Designing a minibinder against Clostridium FlgN

The starting design is a minibinder of 63 residues and three helices, which rests its second and third helices against the flagellar protein FlgN from Clostridium. All structures and binding outcomes described here are computed rather than measured.

Target sequence: MLNELIGLIKEQDNRLKELMELLQMQYEFIVNKNLFGLEDLVDQINDCSKRVAEVELRRRNLMGNNSLTQFVSEQNNEELKKAYENIKKTLDEVKVKKETNDILLKQRLSFNSRMLAILNPSREIKTYNSYGSLKK

Starting design: MSKKEELREFLRSRLIEAIRSTKDKEFRKAFKDILKDLEKKDEFDEDDVFDEDLIYVLFPRRQ

The binder's helix 2 runs along the target helix bearing Lys50, Ala53, Leu57 and Arg60. Helix 3 touches that helix too, and reaches across to the target's Ile87, Leu91, Lys95 and Lys98. Each candidate below carries mutations in the binder and is compared with its parent, the best design so far.

1. What is the expected effect of F50E on binding? It is likely to be greatly impaired. The binder's Phe50, in helix 3, lies against target Ile87 and Leu91. Glutamate replaces the ring with a charge that is probably costly to bury among these nonpolar side chains. The parent stays.

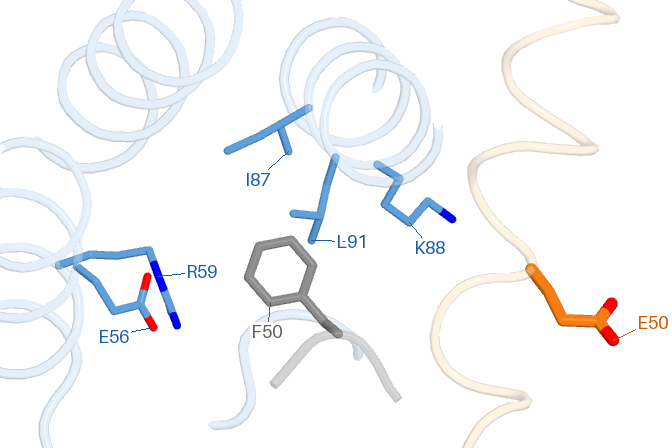
F50E is laid onto the parent's pose near target Ile87 and Leu91, with the old side chain gray, the new one orange and target residues blue. Only one of the repeated predictions is pictured each time, with dashes for its possible hydrogen bonds; a bond that most other predictions lack is treated as absent in the text.

2. Is R62F+Q63S favourable or unfavourable? It is predicted to be unfavourable, and is dropped. In the binder's tail, Arg62 has no lasting target contact and Gln63 only grazes target Lys106. The candidate cannot be placed reliably on the target, which these sparse contacts do not explain.

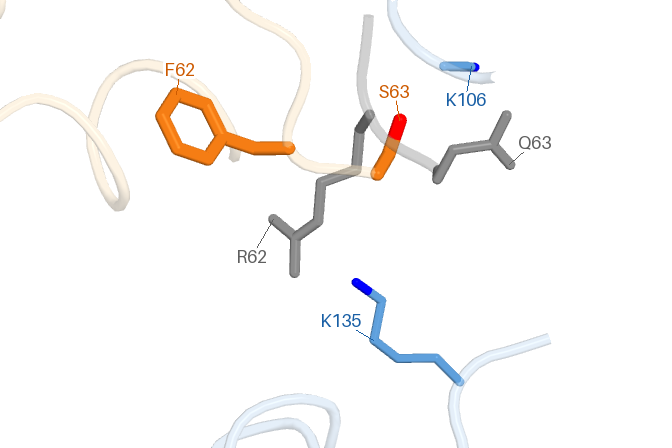
R62F+Q63S is overlaid on the parent's pose, with target Lys106 and Lys135.

3. Does K29I+E46H+Y56N+P60A impair binding? Yes, predicted binding falls sharply, and the parent stays. The binder's Lys29 touches target Leu57, Glu46 meets target Thr69, and Pro60 brushes target Lys98. Its Tyr56 lies along target Lys95, Lys98 and Glu99 and hydrogen-bonds to Asp102. Losing that broad ring is a plausible cause, though no mutation is isolated here.

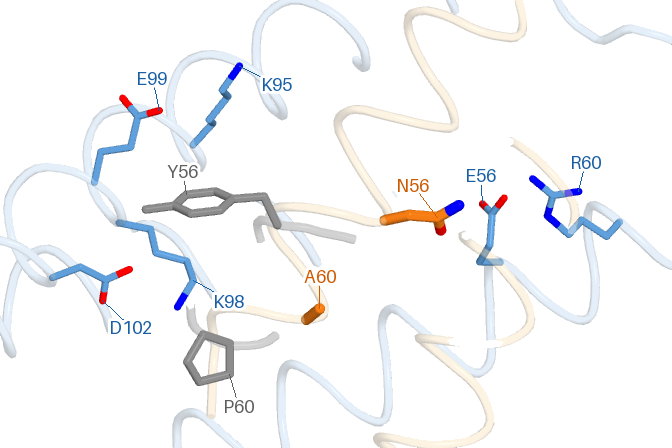
Y56N and P60A are shown on the parent's pose, with target Lys95, Lys98, Glu99 and Asp102.

4. Is D33E+L54K predicted to be the better binder? No, it is predicted to be far worse, and is set aside. The binder's Asp33, in helix 2, rests on target Leu57, and Leu54, in helix 3, on target Glu56. Lysine might seem a good partner for glutamate, but partly burying its charge may cost more than pairing returns. D33E could also contribute.

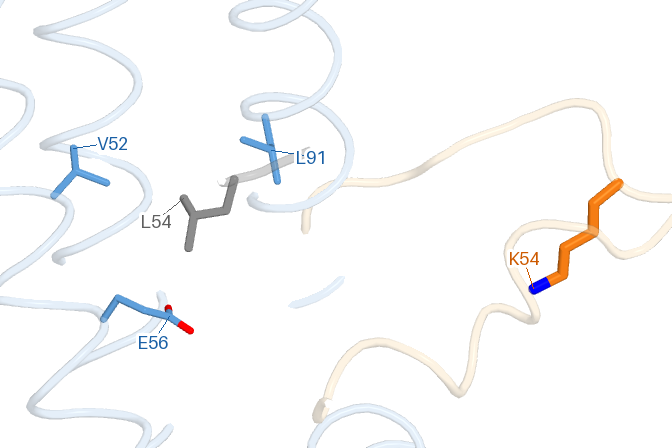
L54K is laid onto the parent's pose beside target Val52, Glu56 and Leu91.

5. Would F27V+F50H+Y56N+R61K be a gain or a loss? A large predicted loss, so the parent remains. The binder gives up Phe27 against target Ser49, Lys50 and Ala53, along with Phe50 and Tyr56 in helix 3, while its Arg61 only skims target Asp102. Smaller or more polar side chains probably cannot cover the same surface as well as these aromatics.

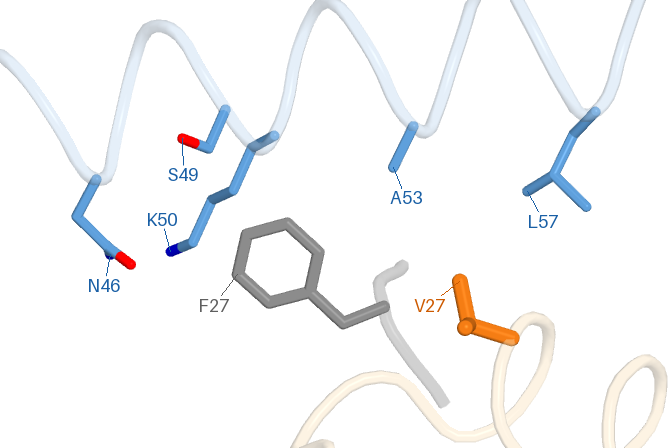
F27V is overlaid on the parent's pose near target Ser49, Lys50 and Ala53.

6. True or false: I34V+D53H would favour binding? False; it is predicted to disfavour it strongly, and is dropped. Valine shortens the binder's Ile34, which touches target Arg60. Histidine removes the charge with which the binder's Asp53 forms a salt bridge to target Lys95, and brings a ring beside target Leu91. Either mutation could be responsible.

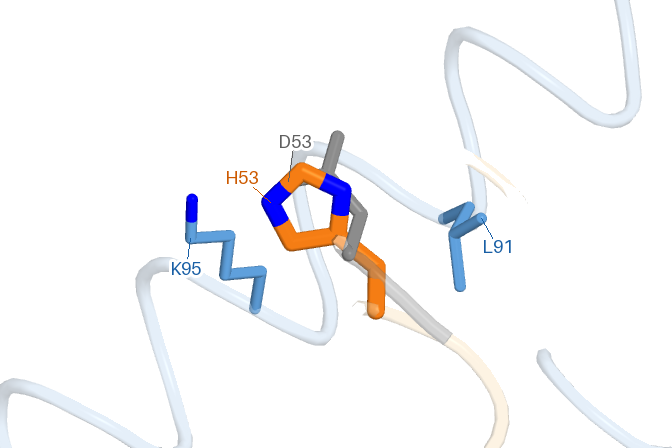
D53H is shown with target Leu91 and Lys95.

7. How is E52G+L58R expected to bind? Likely much more weakly than the parent, which stays. The binder's Leu58 nestles against target Ser49, Val52 and Ala53, a patch that seems ill suited to a long, charged arginine. Its Glu52 has no persistent target contact, but glycine there could loosen helix 3.

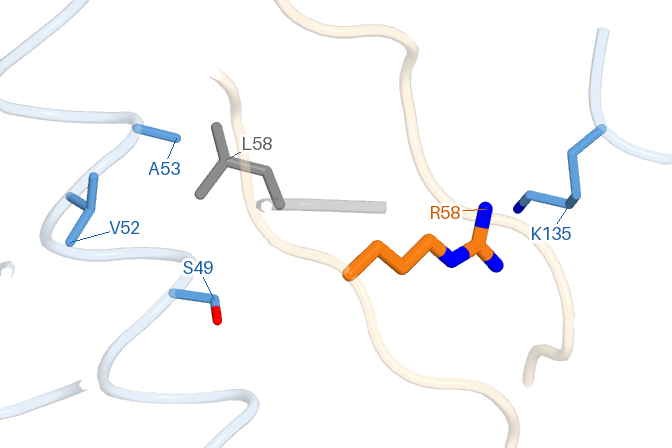
L58R is shown with target Ser49, Val52 and Ala53.

8. Does F27V+A30S+F50L+V57L look favourable or unfavourable? Very unfavourable in the prediction, and it is not kept. Besides losing the rings of Phe27 and Phe50, the binder puts a polar serine against target Leu57 and enlarges its Val57, which fits among target Leu91, Val94 and Lys95. Most of these swaps stay hydrophobic, hinting that shape matters too.

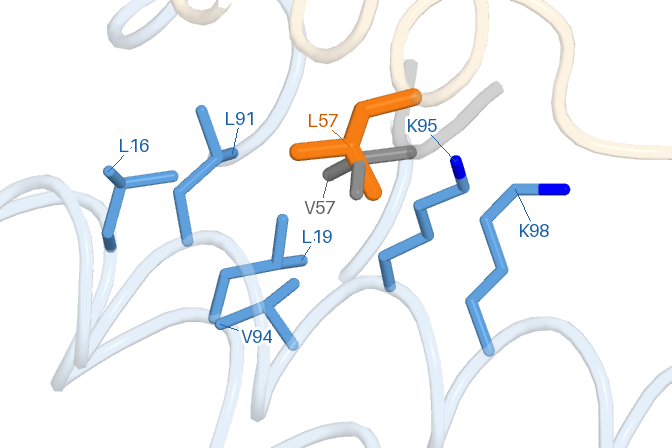
V57L is shown among target Leu19, Leu91, Val94 and Lys95.

9. Does I16T+F27L+D51V+D53H weaken binding? Yes, the predicted damage is severe, and the parent stays. The binder's Asp51 and Asp53 lose the charges that pair with target Arg60 and Lys95, and its Phe27 loses its ring. Binder Ile16, in helix 1, has no regular target contact but might support the fold. Any relief of repulsion between binder Asp51 and target Glu56 appears outweighed.

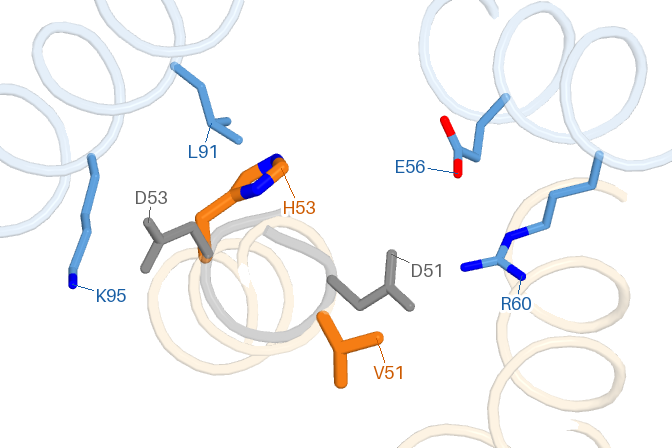
D51V and D53H are laid onto the parent's pose with target Glu56, Arg60, Leu91 and Lys95.

10. Is Y56R predicted to bind better than the parent? No, far worse, and it is discarded. This single mutation isolates the binder's Tyr56. Its ring lies along target Lys95 and Lys98, whose hydrocarbon stems offer a packing surface. Arginine probably fits that surface poorly and adds a positive charge beside the lysines.

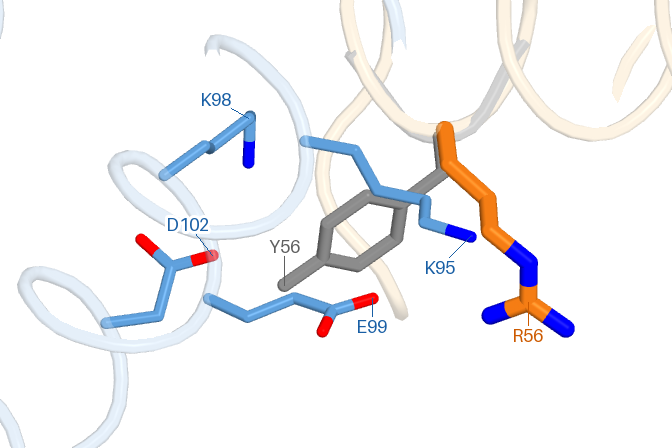
Y56R is shown with target Lys95, Lys98, Glu99 and Asp102.

11. Is F50L+F59W a gain or a loss? A large computed loss, leaving the parent in place. Leucine keeps binder position 50 nonpolar but may not fill the space against target Ile87 and Leu91. The binder's Phe59, in the tail, hardly reaches target Lys98, although a bulkier tryptophan there could share the blame.

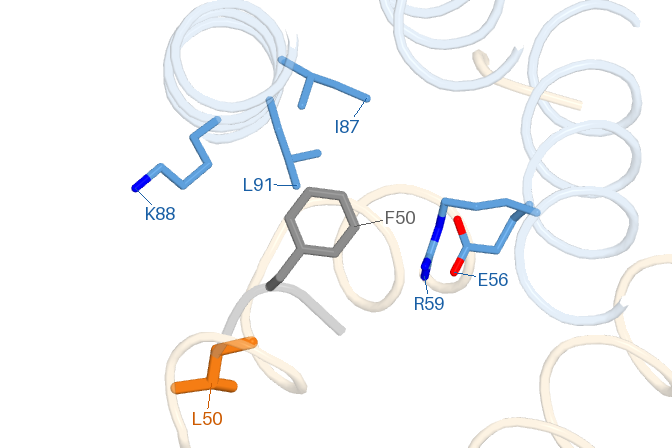
F50L is overlaid on the parent's pose near target Ile87, Lys88 and Leu91.

12. True or false: K23E+A30L would favour binding? True, it is predicted to bind better and becomes the parent. The binder's Ala30 touches target Leu57, whereas Leu30 reaches target Lys50, Ala53 and Glu54. This wider coverage is the likelier cause, since loop position 23 makes no lasting contact before or after, but neither mutation is tested alone. Elsewhere, binder Glu26 and Asp51 gain salt bridges to target Lys50 and Arg59, while some contacts lapse, including the hydrogen bond from binder Lys40 to target Asn65.

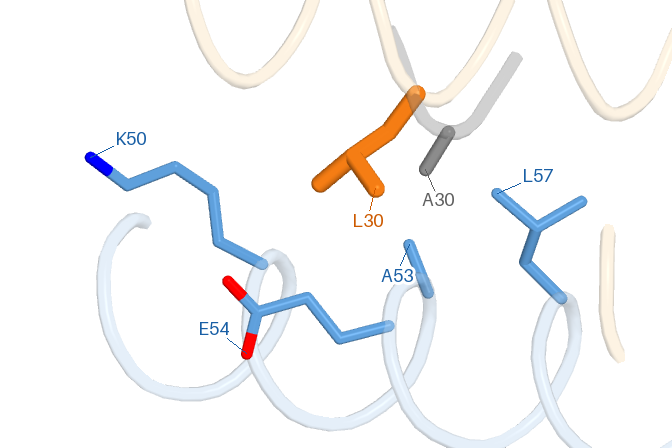
A30L is shown with the old binder laid onto the new pose, beside target Lys50, Ala53, Glu54 and Leu57.

13. Does D53N impair binding? No, it greatly improves predicted binding and is carried forward. In the parent, the binder's Asp53 pairs with target Lys95 but also sits near the negative target Asp92. Neutral Asn53 still touches target Leu91, and both leans on and hydrogen-bonds to Lys95. It probably removes the repulsion while keeping a similar size and a polar link. The pose also shifts, moving binder Leu30 from target Lys50 and Glu54 toward Glu56.

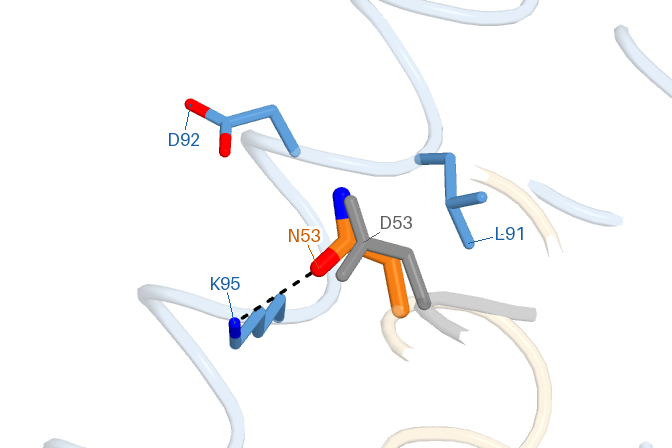
D53N is shown with target Leu91, Asp92 and Lys95.

14. Is D24E+E26V+F59Y+P60S predicted to be the better binder? Yes, and it becomes the parent. The binder's Val26 removes a negative charge near target Glu54 and settles against Lys50, Ala53 and Glu54, while its Glu24 preserves the salt bridge to target Lys50. In the previously unengaged tail positions, Tyr59 gains a backbone hydrogen bond with target Lys98 and Ser60 grazes it. Binder Tyr56 gains such a bond too. The credit cannot be divided among the mutations.

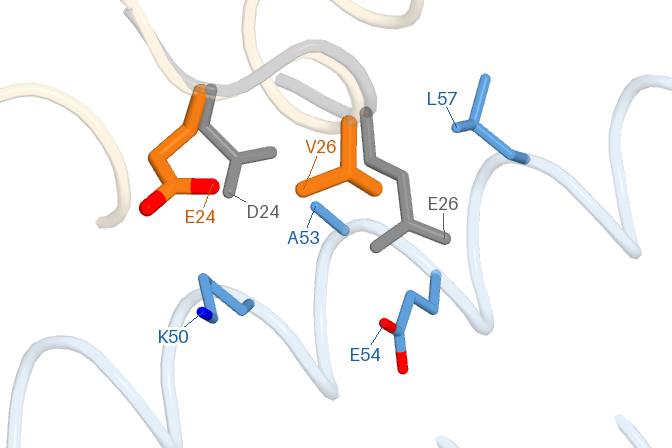
E26V and D24E are shown with target Lys50, Ala53, Glu54 and Leu57.

15. Would E24Y+V26W+E46Q+N53W be a gain or a loss? A heavy predicted loss, so the parent stays. The binder's Glu24 and Glu46 give up the charges that pair with target Lys50 and Lys88. Tryptophans may also be too large to replace its Val26, against target Ala53, and its Asn53, against target Leu91 and Lys95.

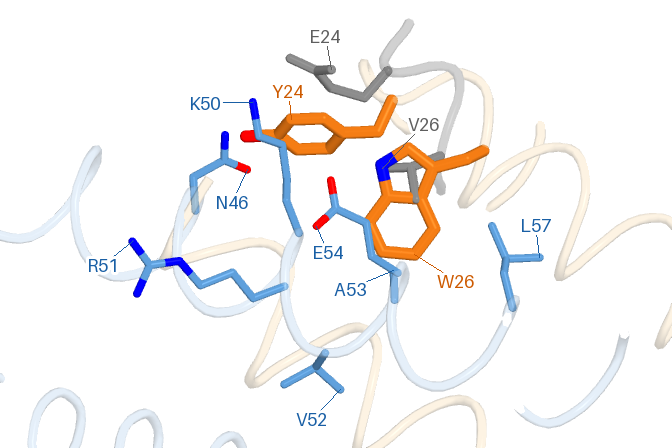
V26W and E24Y are laid onto the parent's pose near target Lys50, Ala53 and Glu54.

16. What should E9I+I55V do to binding? It is likely comparable to the parent, which is retained. Binder positions 9, in helix 1, and 55, in helix 3, make no sustained target contact with either side chain, consistent with the neutral prediction.

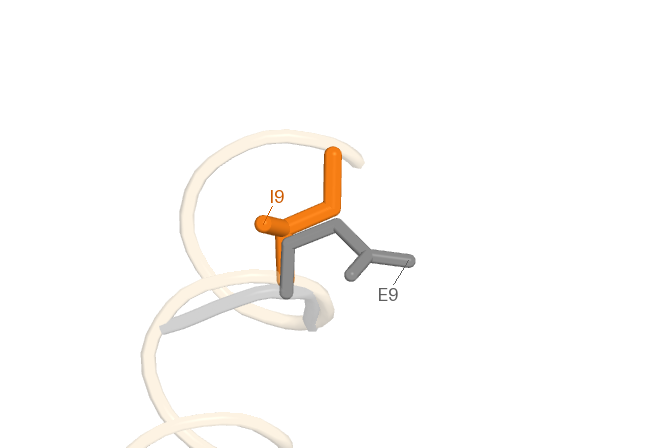
E9I is shown with no target residue close enough to draw.

17. Is L54Y favourable or unfavourable? It is computed to be strongly unfavourable, and is dropped. The binder's Leu54 now touches both target Glu56 and Leu91, spanning two helices. A larger, rigid tyrosine with a polar tip probably does not fit there. Together with the earlier lysine candidate, this suggests a snug site suited to leucine.

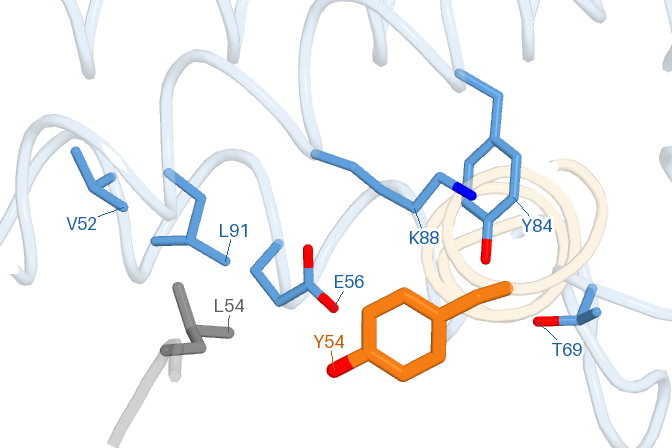
L54Y is overlaid on the parent's pose among target Val52, Glu56, Tyr84 and Leu91.

18. Does E24A+K40W+E46I+S60A impair binding? Yes, severely in the prediction, and the parent stays. Replacing binder Glu24 and Glu46 again forfeits the salt bridges to target Lys50 and Lys88. The binder also loses Lys40, which hydrogen-bonds to target Asn65 in this parent, and Ser60, which lightly touches target Lys98. These polar contacts may matter collectively.

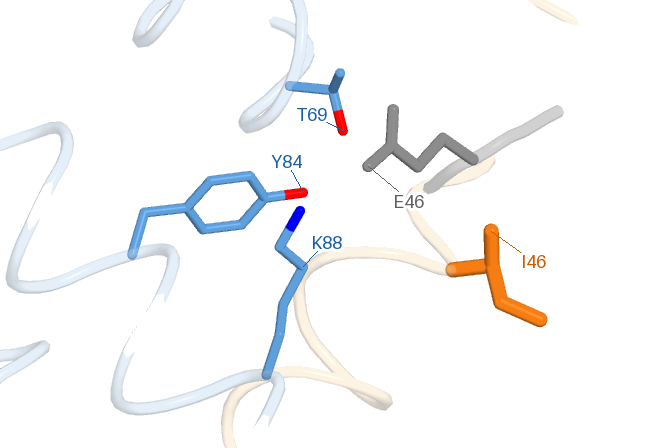
E46I is laid onto the parent's pose with target Thr69, Tyr84 and Lys88.

19. Is Y56E predicted to be the better binder? No, it is predicted to be much worse, and is not kept. The binder's new glutamate still touches target Lys95 but loses Lys98 and Glu99. The pose shifts, and hydrogen bonds from binder Asp33 and Lys40 to target Arg60 and Asn65 disappear. Since either charge fares badly at this position, the tyrosine's broad packing is probably what counts.

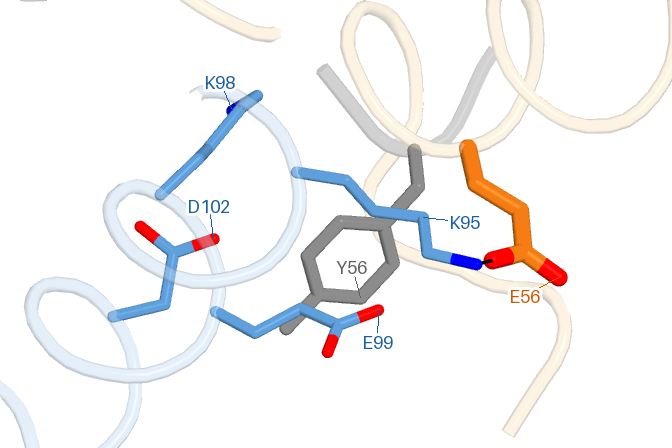
Y56E is shown with target Lys95, Lys98, Glu99 and Asp102.

The best design overall is candidate 14, which carries K23E+D24E+E26V+A30L+D53N+F59Y+P60S. It has a confidently modelled interface and is predicted to bind far better than the start.

Final design: MSKKEELREFLRSRLIEAIRSTEEKVFRKLFKDILKDLEKKDEFDEDDVFDENLIYVLYSRRQ

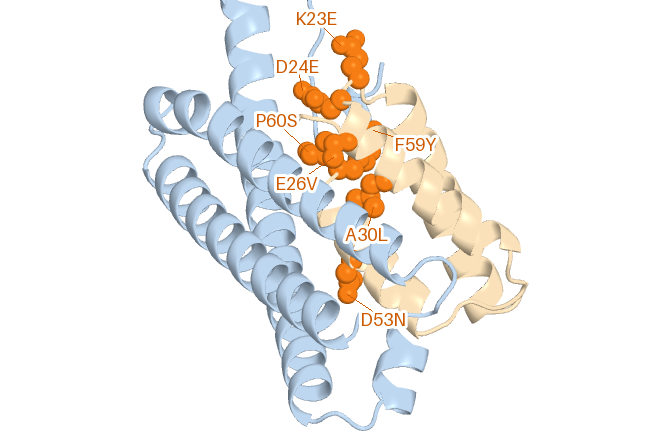
The final complex is shown with the target pale blue, the binder pale orange and the side chains that differ from the start as orange spheres.

Against FlgN, the predictions favour a closely fitted, largely nonpolar face on binder helix 3: Phe50 against target Ile87 and Leu91, Leu54 between target Glu56 and Leu91, and Tyr56 along target Lys95 and Lys98. At binder position 53 they favour a small, neutral asparagine that can hydrogen-bond to target Lys95 without repelling Asp92. Single mutations support each of these choices.

With less certainty, because the mutations come in groups, they favour keeping the binder's Phe27, Val57 and Leu58, and placing valine at 26 and leucine at 30 around target Ala53. They also favour acidic side chains at binder positions 24, 46 and 51, facing target Lys50, Lys88 and Arg60 respectively. They disfavour putting charges into the nonpolar face, trading away its aromatic rings, crowding compact sites with bulky residues and stripping away the surrounding salt bridges.